Varying a nanobody against a GCN5-related N-acetyltransferase

The starting design is a nanobody that sits across strands, loops and a helix of a GCN5-related N-acetyltransferase from Bacteroidota. All structures and binding effects described here are computed predictions, not experimental measurements.

Target sequence: MNIKHSSSESRGEFEAVDSGNTAGKMVYSQSGKDKIVIEHTEVDPSYQGQGVGKQLVEKSAEYARENNLKIVPECSYAKKVMEKSSDYDDVLA

Starting nanobody: QLQLVESGGGLVQAGGSMRLSCAASRNIEDYIVGWHRQAPGKQRELVAKIHFSWTYYADSVKGRFTISRDNTKNTVYLQMNSLKVEDTAVYYCAATDLYDMKTYWGQGTQVTVSS

Folding the sequences together gives this model.
Amino acid sequence: MNIKHSSSESRGEFEAVDSGNTAGKMVYSQSGKDKIVIEHTEVDPSYQGQGVGKQLVEKSAEYARENNLKIVPECSYAKKVMEKSSDYDDVLA
Amino acid sequence: QLQLVESGGGLVQAGGSMRLSCAASRNIEDYIVGWHRQAPGKQRELVAKIHFSWTYYADSVKGRFTISRDNTKNTVYLQMNSLKVEDTAVYYCAATDLYDMKTYWGQGTQVTVSS
């Protein structure tokens, strides 16, 4: 699944695309210069159970690492994924 | 523990309309919420699902049924228009946690469409 990233100074999103169909997205806001806040993880119900949400979290962590950012997961899904795995300890705020 | 309570079912004549409600005991904004139905002698079938602004409808109800939600009331609705006798069933609300796919079910509400 291809993850597209778009951003502005204050907000951004990651969009999961499957053969031209949007399967889900993750919406975040910029908090200061060093943090992003994950607000929503949204999945098209027709794609549920296909790992869309996990791929979005993984991409957001990759982005944070590349840009020296920390992540505040306000979204309950992202919080569960990131707090229940040590894989995200380096990017959790 | 999440509890779901359906309401709004009953008897309606064919061609009529009815709105079902599913009230949750706590915030379900992040859940995938759906309506399923089971007619006598048939398997339970998916009717509609909603997650944020995304919706899904079974082909048999497209254009007639609308799923919606009010997060301030922790409630999901199913608006059923142009009802047919074939829509007669027990309707169940279901909420699925996106993280582990655990599904919570309501007790069901009977919808009977008379000709």
């Amino acid at each position: 699944m291809n993850i597209k990233h778009s951003s502005s100074e204050s907000r951004g999103e990651f969009e999961a695309v499957d053969s031209g169909n949007t399967a889900g997205k993750m919406v975040y806001s910029q908090s200061g210069k060093d943090k992003i806040v994950i607000e929503h993880t949204e999945v098209d119900p027709s794609y549920q159970g296909q790992g869309v949400g996990k791929q979005l979290v993984e991409k957001s962590a990759e982005y944070a690492r590349e840009n020296n950012l920390k992540i505040v997961p306000e979204c309950s899904y992202a919080k569960k994924v990131m707090e229940k795995s040590s894989d995200y300890d380096d990017v959790l705020a | 523990q999440l509890q779901l309570v359906e309401s709004g079912g009953g008897l309606v004549q064919a061609g009529g309309s009815m709105r079902l409600s599913c009230a949750a005991s706590r915030n379900i904004e992040d859940y995938i919420v759906g309506w399923h139905r089971q007619a006598p002698g048939k398997q339970r079938e998916l009717v509609a699902k909603i997650h944020f602004s995304w919706t899904y409808y079974a082909d048999s109800v497209k254009g007639r049924f609308t799923i919606s939600r009010d997060n301030t009331k922790n409630t999901v609705y199913l608006q059923m228009n142009s009802l047919k006798v074939e829509d007669t069933a027990v309707y169940y609300c279901a909420a699925t946690d996106l993280y582990d796919m655990k599904t919570y079910w309501g007790q069901g509400t009977q919808v009977t469409v008379s000709s």

Numbering runs sequentially along each chain, with no antibody scheme. Of the nanobody's binding loops, CDR2 lies along the target from His40 to Gln48. CDR3 meets the target helix carrying Tyr77 and Lys80, while CDR1 reaches the target's Pro45, Gln48 and Ser76. Each mutant changes only the nanobody, and is built from and compared with the best design so far.

The first mutant changes Ile32 to Tyr and Ile50 to Tyr. Ile32 rests against the target's Pro45 and Gln48, and Ile50 just grazes that proline. The mutant ranks far lower, and the model cannot place it reliably. The larger rings may not fit, though either mutation could be responsible.

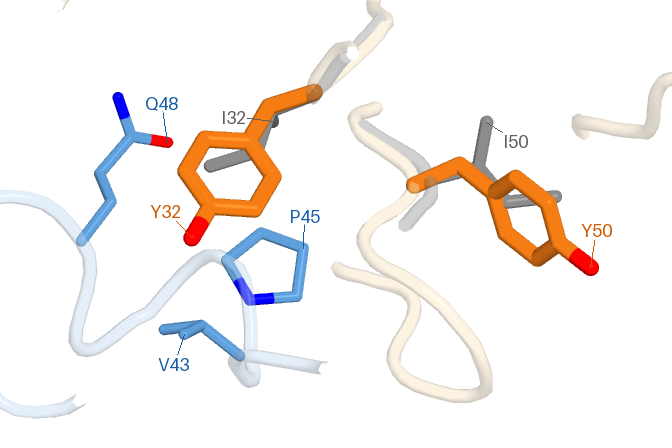
Ile32 to Tyr and Ile50 to Tyr are laid onto the earlier pose, with old side chains gray, new ones orange, and target Val43, Pro45 and Gln48 blue. Dashes in these pictures mark polar contacts in a single prediction; the description keeps to bonds found in a majority of the models.

Phe52 to Ser replaces a CDR2 ring that lies against the target's His40 and Glu42. The predicted effect is strongly negative, and the binding position becomes uncertain. Serine is probably too small to cover the same surface.

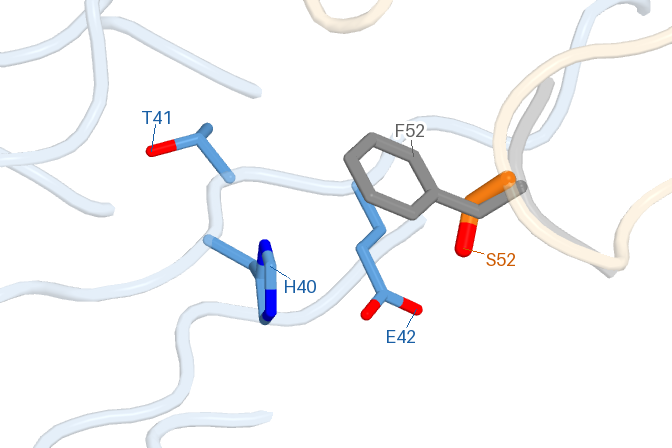
Phe52 to Ser is laid onto the earlier pose beside target His40, Thr41 and Glu42.

Trp54 to Phe comes with Tyr56 to Lys, both in CDR2. Trp54 covers the target's Thr22, Gly24, Val43, Asp44 and Pro45, while Tyr56 has no consistent partner. The modelled interaction gets stronger, and both mutations are carried forward. Phe54 keeps those contacts and adds target Glu42, to which the nanobody's Ser53 now hydrogen bonds. Lys56 reaches target Pro45 and Ser46. The smaller ring may seat the loop better, but this pair alone cannot assign the credit.

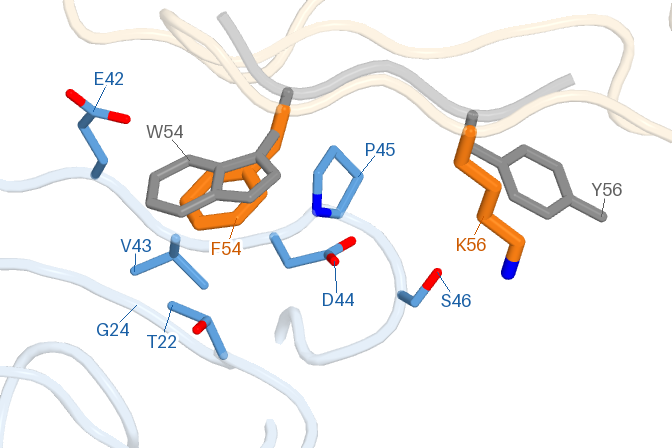
Trp54 to Phe and Tyr56 to Lys appear with target Thr22, Gly24 and Glu42 through Ser46.

Met101 to Glu alters a CDR3 residue that leans on the target's Gln48 and Gly49. This mutant ranks higher and becomes the best design so far. Glu101 only brushes target Gly49, so the contacts do not explain the gain. A charged side chain may simply suit a position near water.

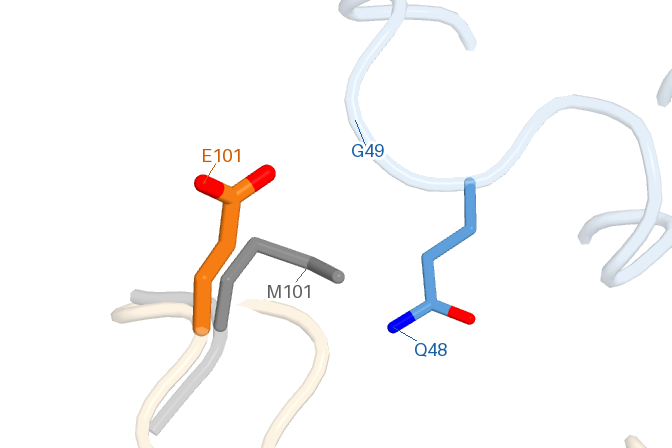
Met101 to Glu is shown beside target Gln48 and Gly49.

The next mutant combines Ile32 to Leu, beside target Pro45 and Gln48, with Phe54 to Leu, on the target patch of Thr22, Gly24 and Glu42 through Pro45. By the model, it is less likely to bind. Leu32 keeps the same partners, but Leu54 reaches only target Glu42 and Asp44. Lost coverage is the likelier cause, despite a new salt bridge from the nanobody's Asp30 to target Lys80.

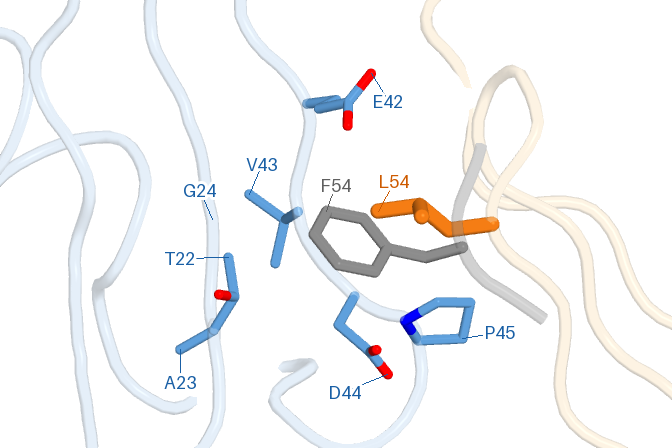
Phe54 to Leu is shown with target Thr22 through Gly24 and Glu42 through Pro45.

Ser53 to Arg and Phe54 to Trp change the serine bonded to target Glu42 and the neighbouring ring over the target strands. The modelled interaction gets much weaker. Arg53 forms a salt bridge with target Glu42 but also approaches the target's positive Lys25. Trp54 misses target Gly24, and the nanobody's Lys56 leaves target Pro45. Repulsion and added bulk may outweigh the salt bridge.

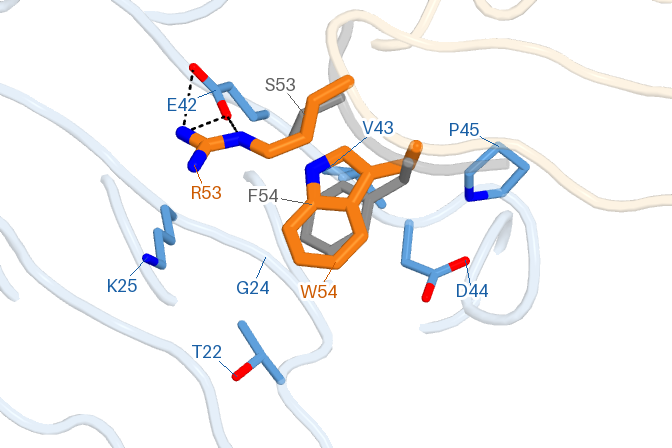
Ser53 to Arg and Phe54 to Trp appear near target Gly24, Lys25 and Glu42.

Phe54 to Leu, on the strand patch, is now paired with Leu98 to Ile, where CDR3 touches target Val43 and Tyr77. The mutant ranks far lower. Leu54 again covers only target Glu42 and Asp44, and Ile98 loses target Val43. The drop exceeds that of the earlier Leu54 mutant, suggesting that side-chain shape matters at position 98.

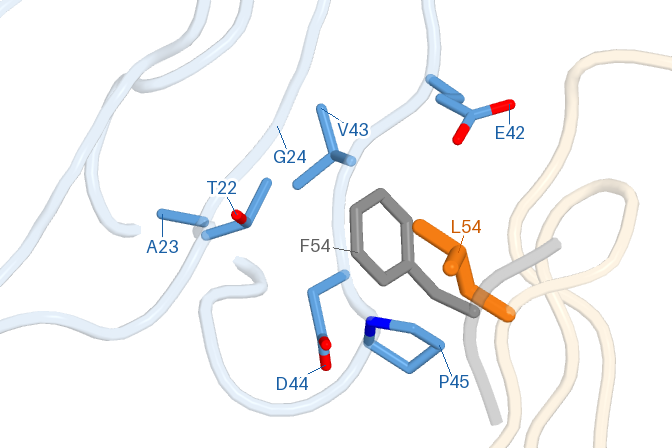
Phe54 to Leu is drawn among target Thr22, Gly24, Glu42 and Asp44.

Phe52 to Tyr adds a hydroxyl to the ring facing target His40 and Glu42. The predicted effect is about neutral, and Phe52 stays. Tyr52 keeps both partners, so either ring seems to serve. The nanobody's Ser53 loses its hydrogen bonds to target Glu42, which suggests they are dispensable.

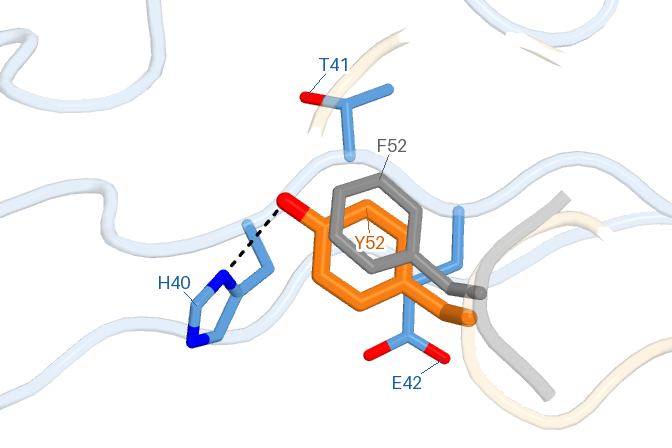
Phe52 to Tyr is shown beside target His40, Thr41 and Glu42.

Phe54 to Trp, by itself, enlarges the ring spanning target Thr22, Gly24 and Glu42 through Pro45. It ranks lower. Trp54 picks up target Lys25 but loses Thr22, Gly24 and Val43 there. This isolates a preference for phenylalanine, probably a matter of fit, and implies that Arg53 contributed to the steeper fall when paired with Trp54.

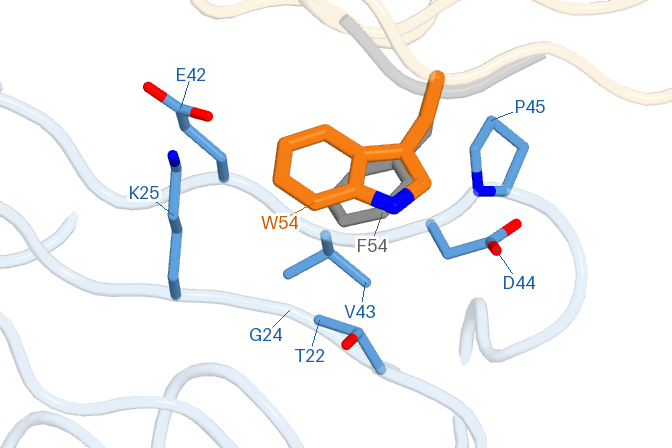
Phe54 to Trp appears with target Thr22, Gly24, Lys25 and Val43.

Asp30 to Asn alters a CDR1 residue that hydrogen bonds to target Ser76, while Leu98 to Val shortens the side chain against target Val43 and Tyr77. The model finds this mutant much less likely to bind and settles on no dependable placement. Lost charge, lost reach or both could be the cause.

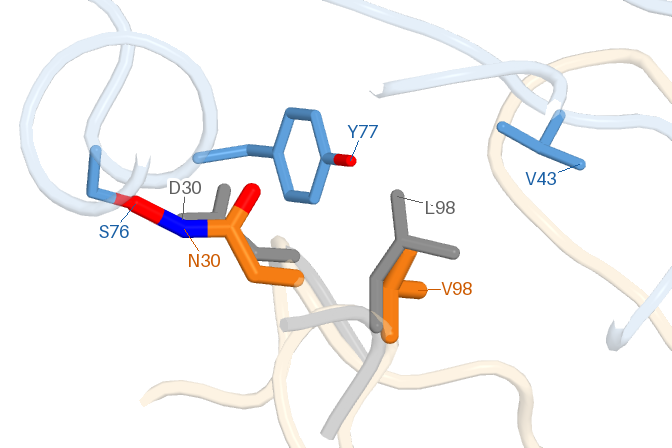
Asp30 to Asn and Leu98 to Val are shown with target Val43, Ser76 and Tyr77.

Phe54 to Arg replaces the ring on the strand patch, and Thr55 to Ser trims a residue that skims target Asp44. The predicted effect is negative. Arg54 makes a salt bridge with target Glu42, but sits near the target's like-charged Lys25 and gives up its Gly24, Val43 and Pro45. Ser55 only grazes target Pro45. A flexible, charged chain seems a poor substitute for the ring.

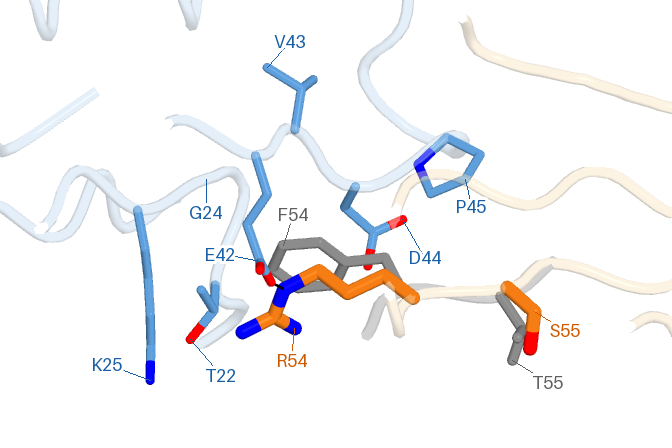
Phe54 to Arg and Thr55 to Ser appear near target Lys25, Glu42, Asp44 and Pro45.

Leu98 to Asp puts an acid where leucine meets the target's Val43 and Tyr77. The modelled interaction gets far weaker. Asp98 retains only the tyrosine contact. This nonpolar spot probably offers little to repay the cost of drawing a charge out of water.

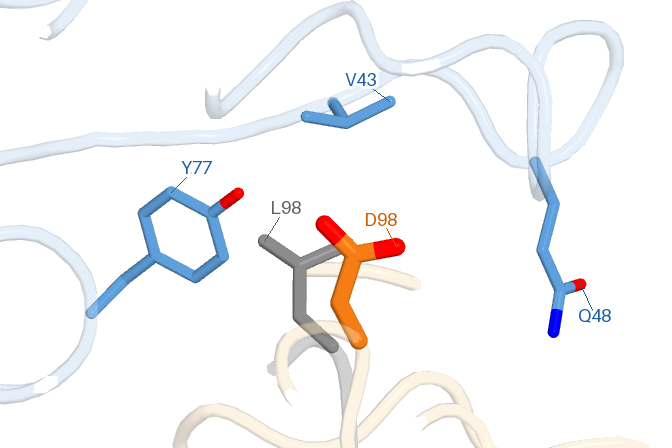
Leu98 to Asp is shown with target Val43, Gln48 and Tyr77.

Phe52 to Asp and Tyr99 to Ile replace two rings, the first against target His40 and Glu42, the second along the target helix at Tyr77, Lys80, Val81 and Lys84. This pair ranks far lower. Asp52 hydrogen bonds to target His40 but brings its negative charge close to target Glu42. Ile99 no longer reaches target Val81 or Lys84, and the nanobody's Asp97 loses its salt bridge to target Lys80. Either site could account for the fall.

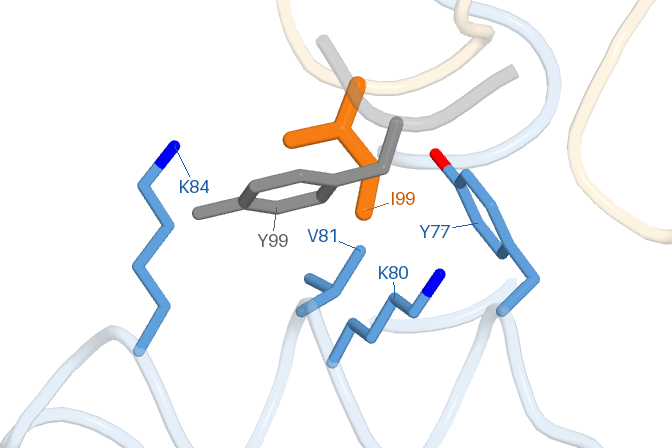
Tyr99 to Ile is drawn with target Tyr77, Lys80, Val81 and Lys84.

Asp30 to Glu lengthens the acid bonded to target Ser76, and Lys56 to Leu removes a charge beside target Pro45 and Ser46. The predicted effect is positive, and both mutations join the best design so far. Glu30 nestles against target Ser76 and hydrogen bonds to both its side chain and backbone, while Leu56 keeps the lysine's partners. Longer reach and a nonpolar neighbour for the proline may each help. The gain comes even though the nanobody's Ser53 lets go of target Glu42.

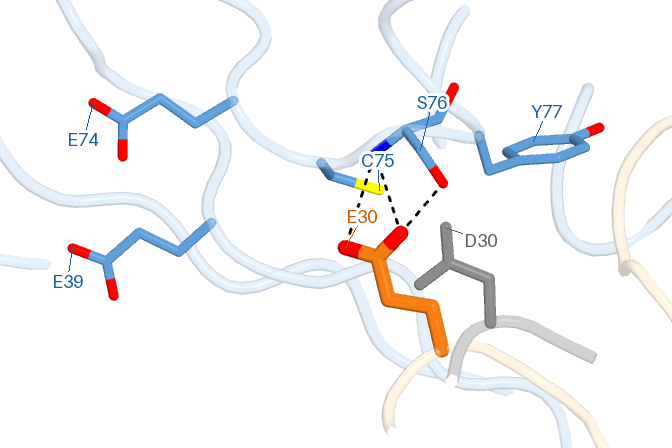
Asp30 to Glu appears with target Glu39 and Glu74 through Tyr77.

Glu30 to Leu is combined with Phe52 to Asn, changing the partners of target Ser76 and of target His40 and Glu42. The modelled interaction gets weaker. Leu30 shifts to target Tyr77 and Lys80. Asn52 keeps the ring's neighbours and hydrogen bonds to the histidine, but the nanobody's His51 loses its snug contact with target Val43 and Pro45. Both the missing bonds to the serine and a looser CDR2 may contribute.

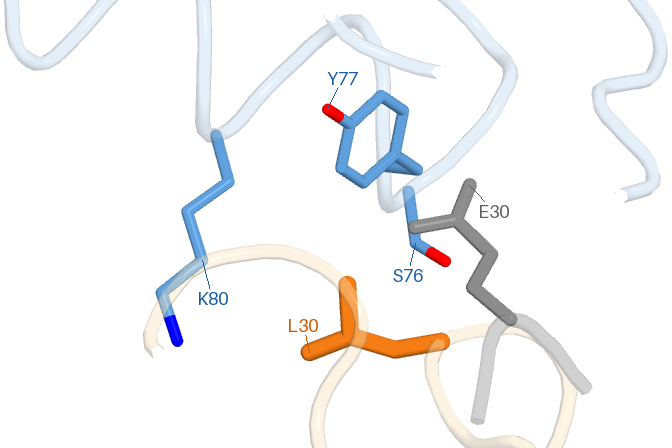
Glu30 to Leu is shown near target Ser76, Tyr77 and Lys80, with the old binder laid onto the new pose.

Glu30 to Ser shortens the residue at target Ser76, and Phe54 to Arg replaces the ring on the strand patch. By the model, binding becomes much less likely. Ser30 bonds to the target serine's side chain but not its backbone. Arg54 forms salt bridges with target Glu42 and Asp44, yet again nears target Lys25 and loses target Gly24 and Val43. The new charge pairs apparently cannot offset the combined losses.

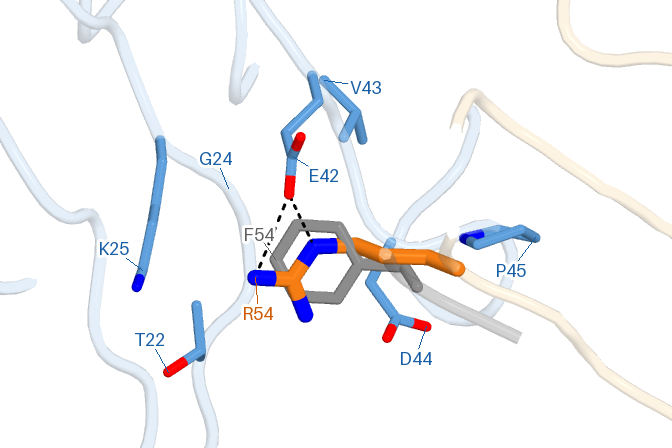
Phe54 to Arg is drawn among target Gly24, Lys25, Glu42 and Asp44.

Glu30 to His and Leu56 to Trp introduce rings at the positions touching target Ser76 and target Pro45 and Ser46, respectively. The result ranks far lower. His30 bonds to target Ser76 and touches target Tyr77, but lacks the backbone bond. Trp56 leaves the proline and only skims target Ser46, perhaps because it is too bulky to settle there.

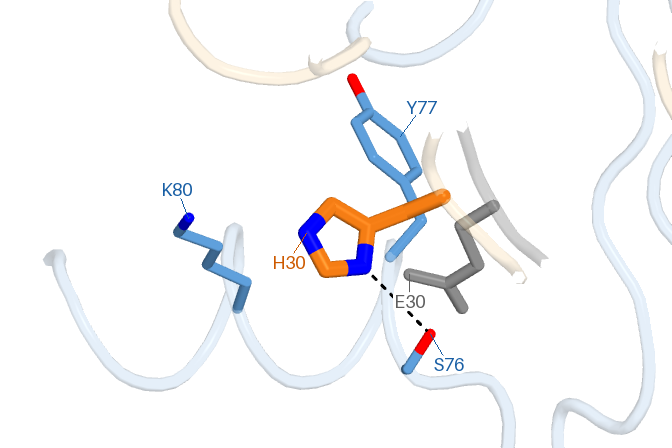
Glu30 to His appears near target Ser76, Tyr77 and Lys80, with the old binder laid onto the new pose.

Phe54 to His makes the ring on the strand patch smaller and more polar, while Asp97 to Gly removes the CDR3 acid paired with target Lys80. The predicted effect is strongly negative. No trustworthy arrangement of the complex emerges, so the contacts cannot show which mutation matters more.

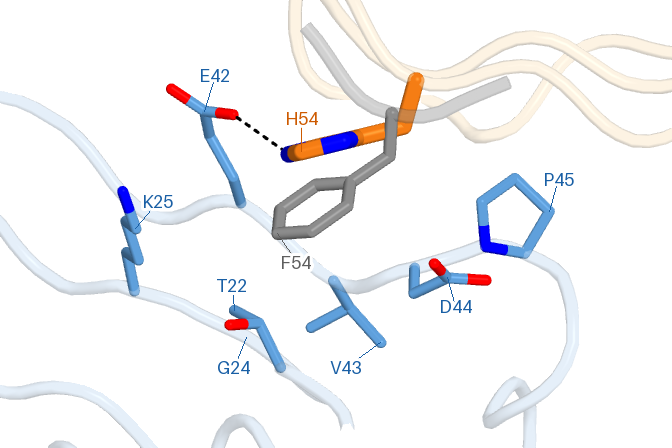
Phe54 to His is shown with target Thr22, Gly24, Lys25 and Glu42 through Pro45.

Asp97 to Tyr exchanges that partner of target Lys80 for a neutral ring. The modelled interaction gets much weaker. Tyr97 lies against the lysine and hydrogen bonds to target Ser76, but the salt bridge is gone. That charge pair is probably worth more than the contacts replacing it.

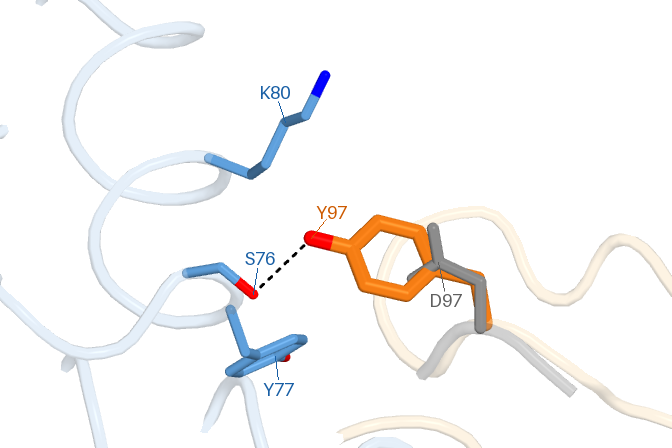
Asp97 to Tyr is drawn beside target Ser76, Tyr77 and Lys80.

The best design overall carries Asp30 to Glu, Trp54 to Phe, Tyr56 to Leu (by way of Lys) and Met101 to Glu. It ranks far higher than the start, and its interface is predicted with confidence.

Final nanobody: QLQLVESGGGLVQAGGSMRLSCAASRNIEEYIVGWHRQAPGKQRELVAKIHFSFTLYADSVKGRFTISRDNTKNTVYLQMNSLKVEDTAVYYCAATDLYDEKTYWGQGTQVTVSS

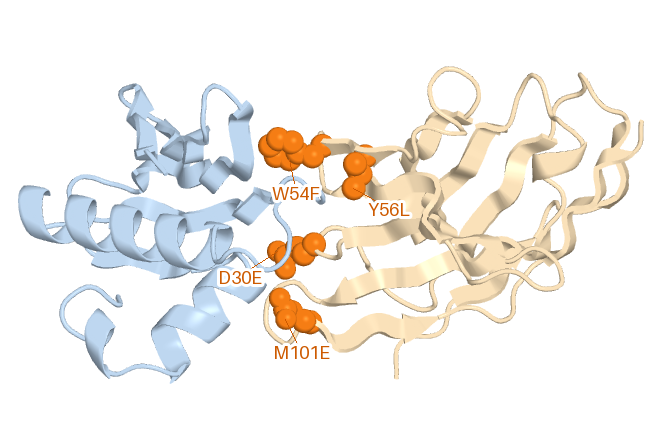
The whole final complex shows the target in pale blue and the nanobody in pale orange, with side chains that differ from the start as orange spheres.

Against this target, the predictions favor medium-sized aromatic rings in CDR2: Phe or Tyr at position 52 against target His40 and Glu42, and Phe at 54 across the strand patch around target Gly24 and Val43. In CDR3 they favor Asp97 opposite target Lys80, and Leu98 spanning target Val43 and Tyr77. Glu is preferred to Met at 101, although it makes little contact.

The nanobody's Glu30 at target Ser76, Ile32 and Leu56 around target Pro45, and Tyr99 along the helix also belong to the favored interface, but the evidence for them comes only from paired mutations. Its Lys49 and His51 hydrogen bond to target Gln48 and the backbone of target Val43, respectively, and no mutant tests them.

The predictions argue against a small polar residue at nanobody position 52, Trp at 54, Arg near target Lys25, losing the acid at 97 and placing one at 98. They favor keeping the well-fitted rings and nonpolar contacts over trading them for an extra hydrogen bond or salt bridge.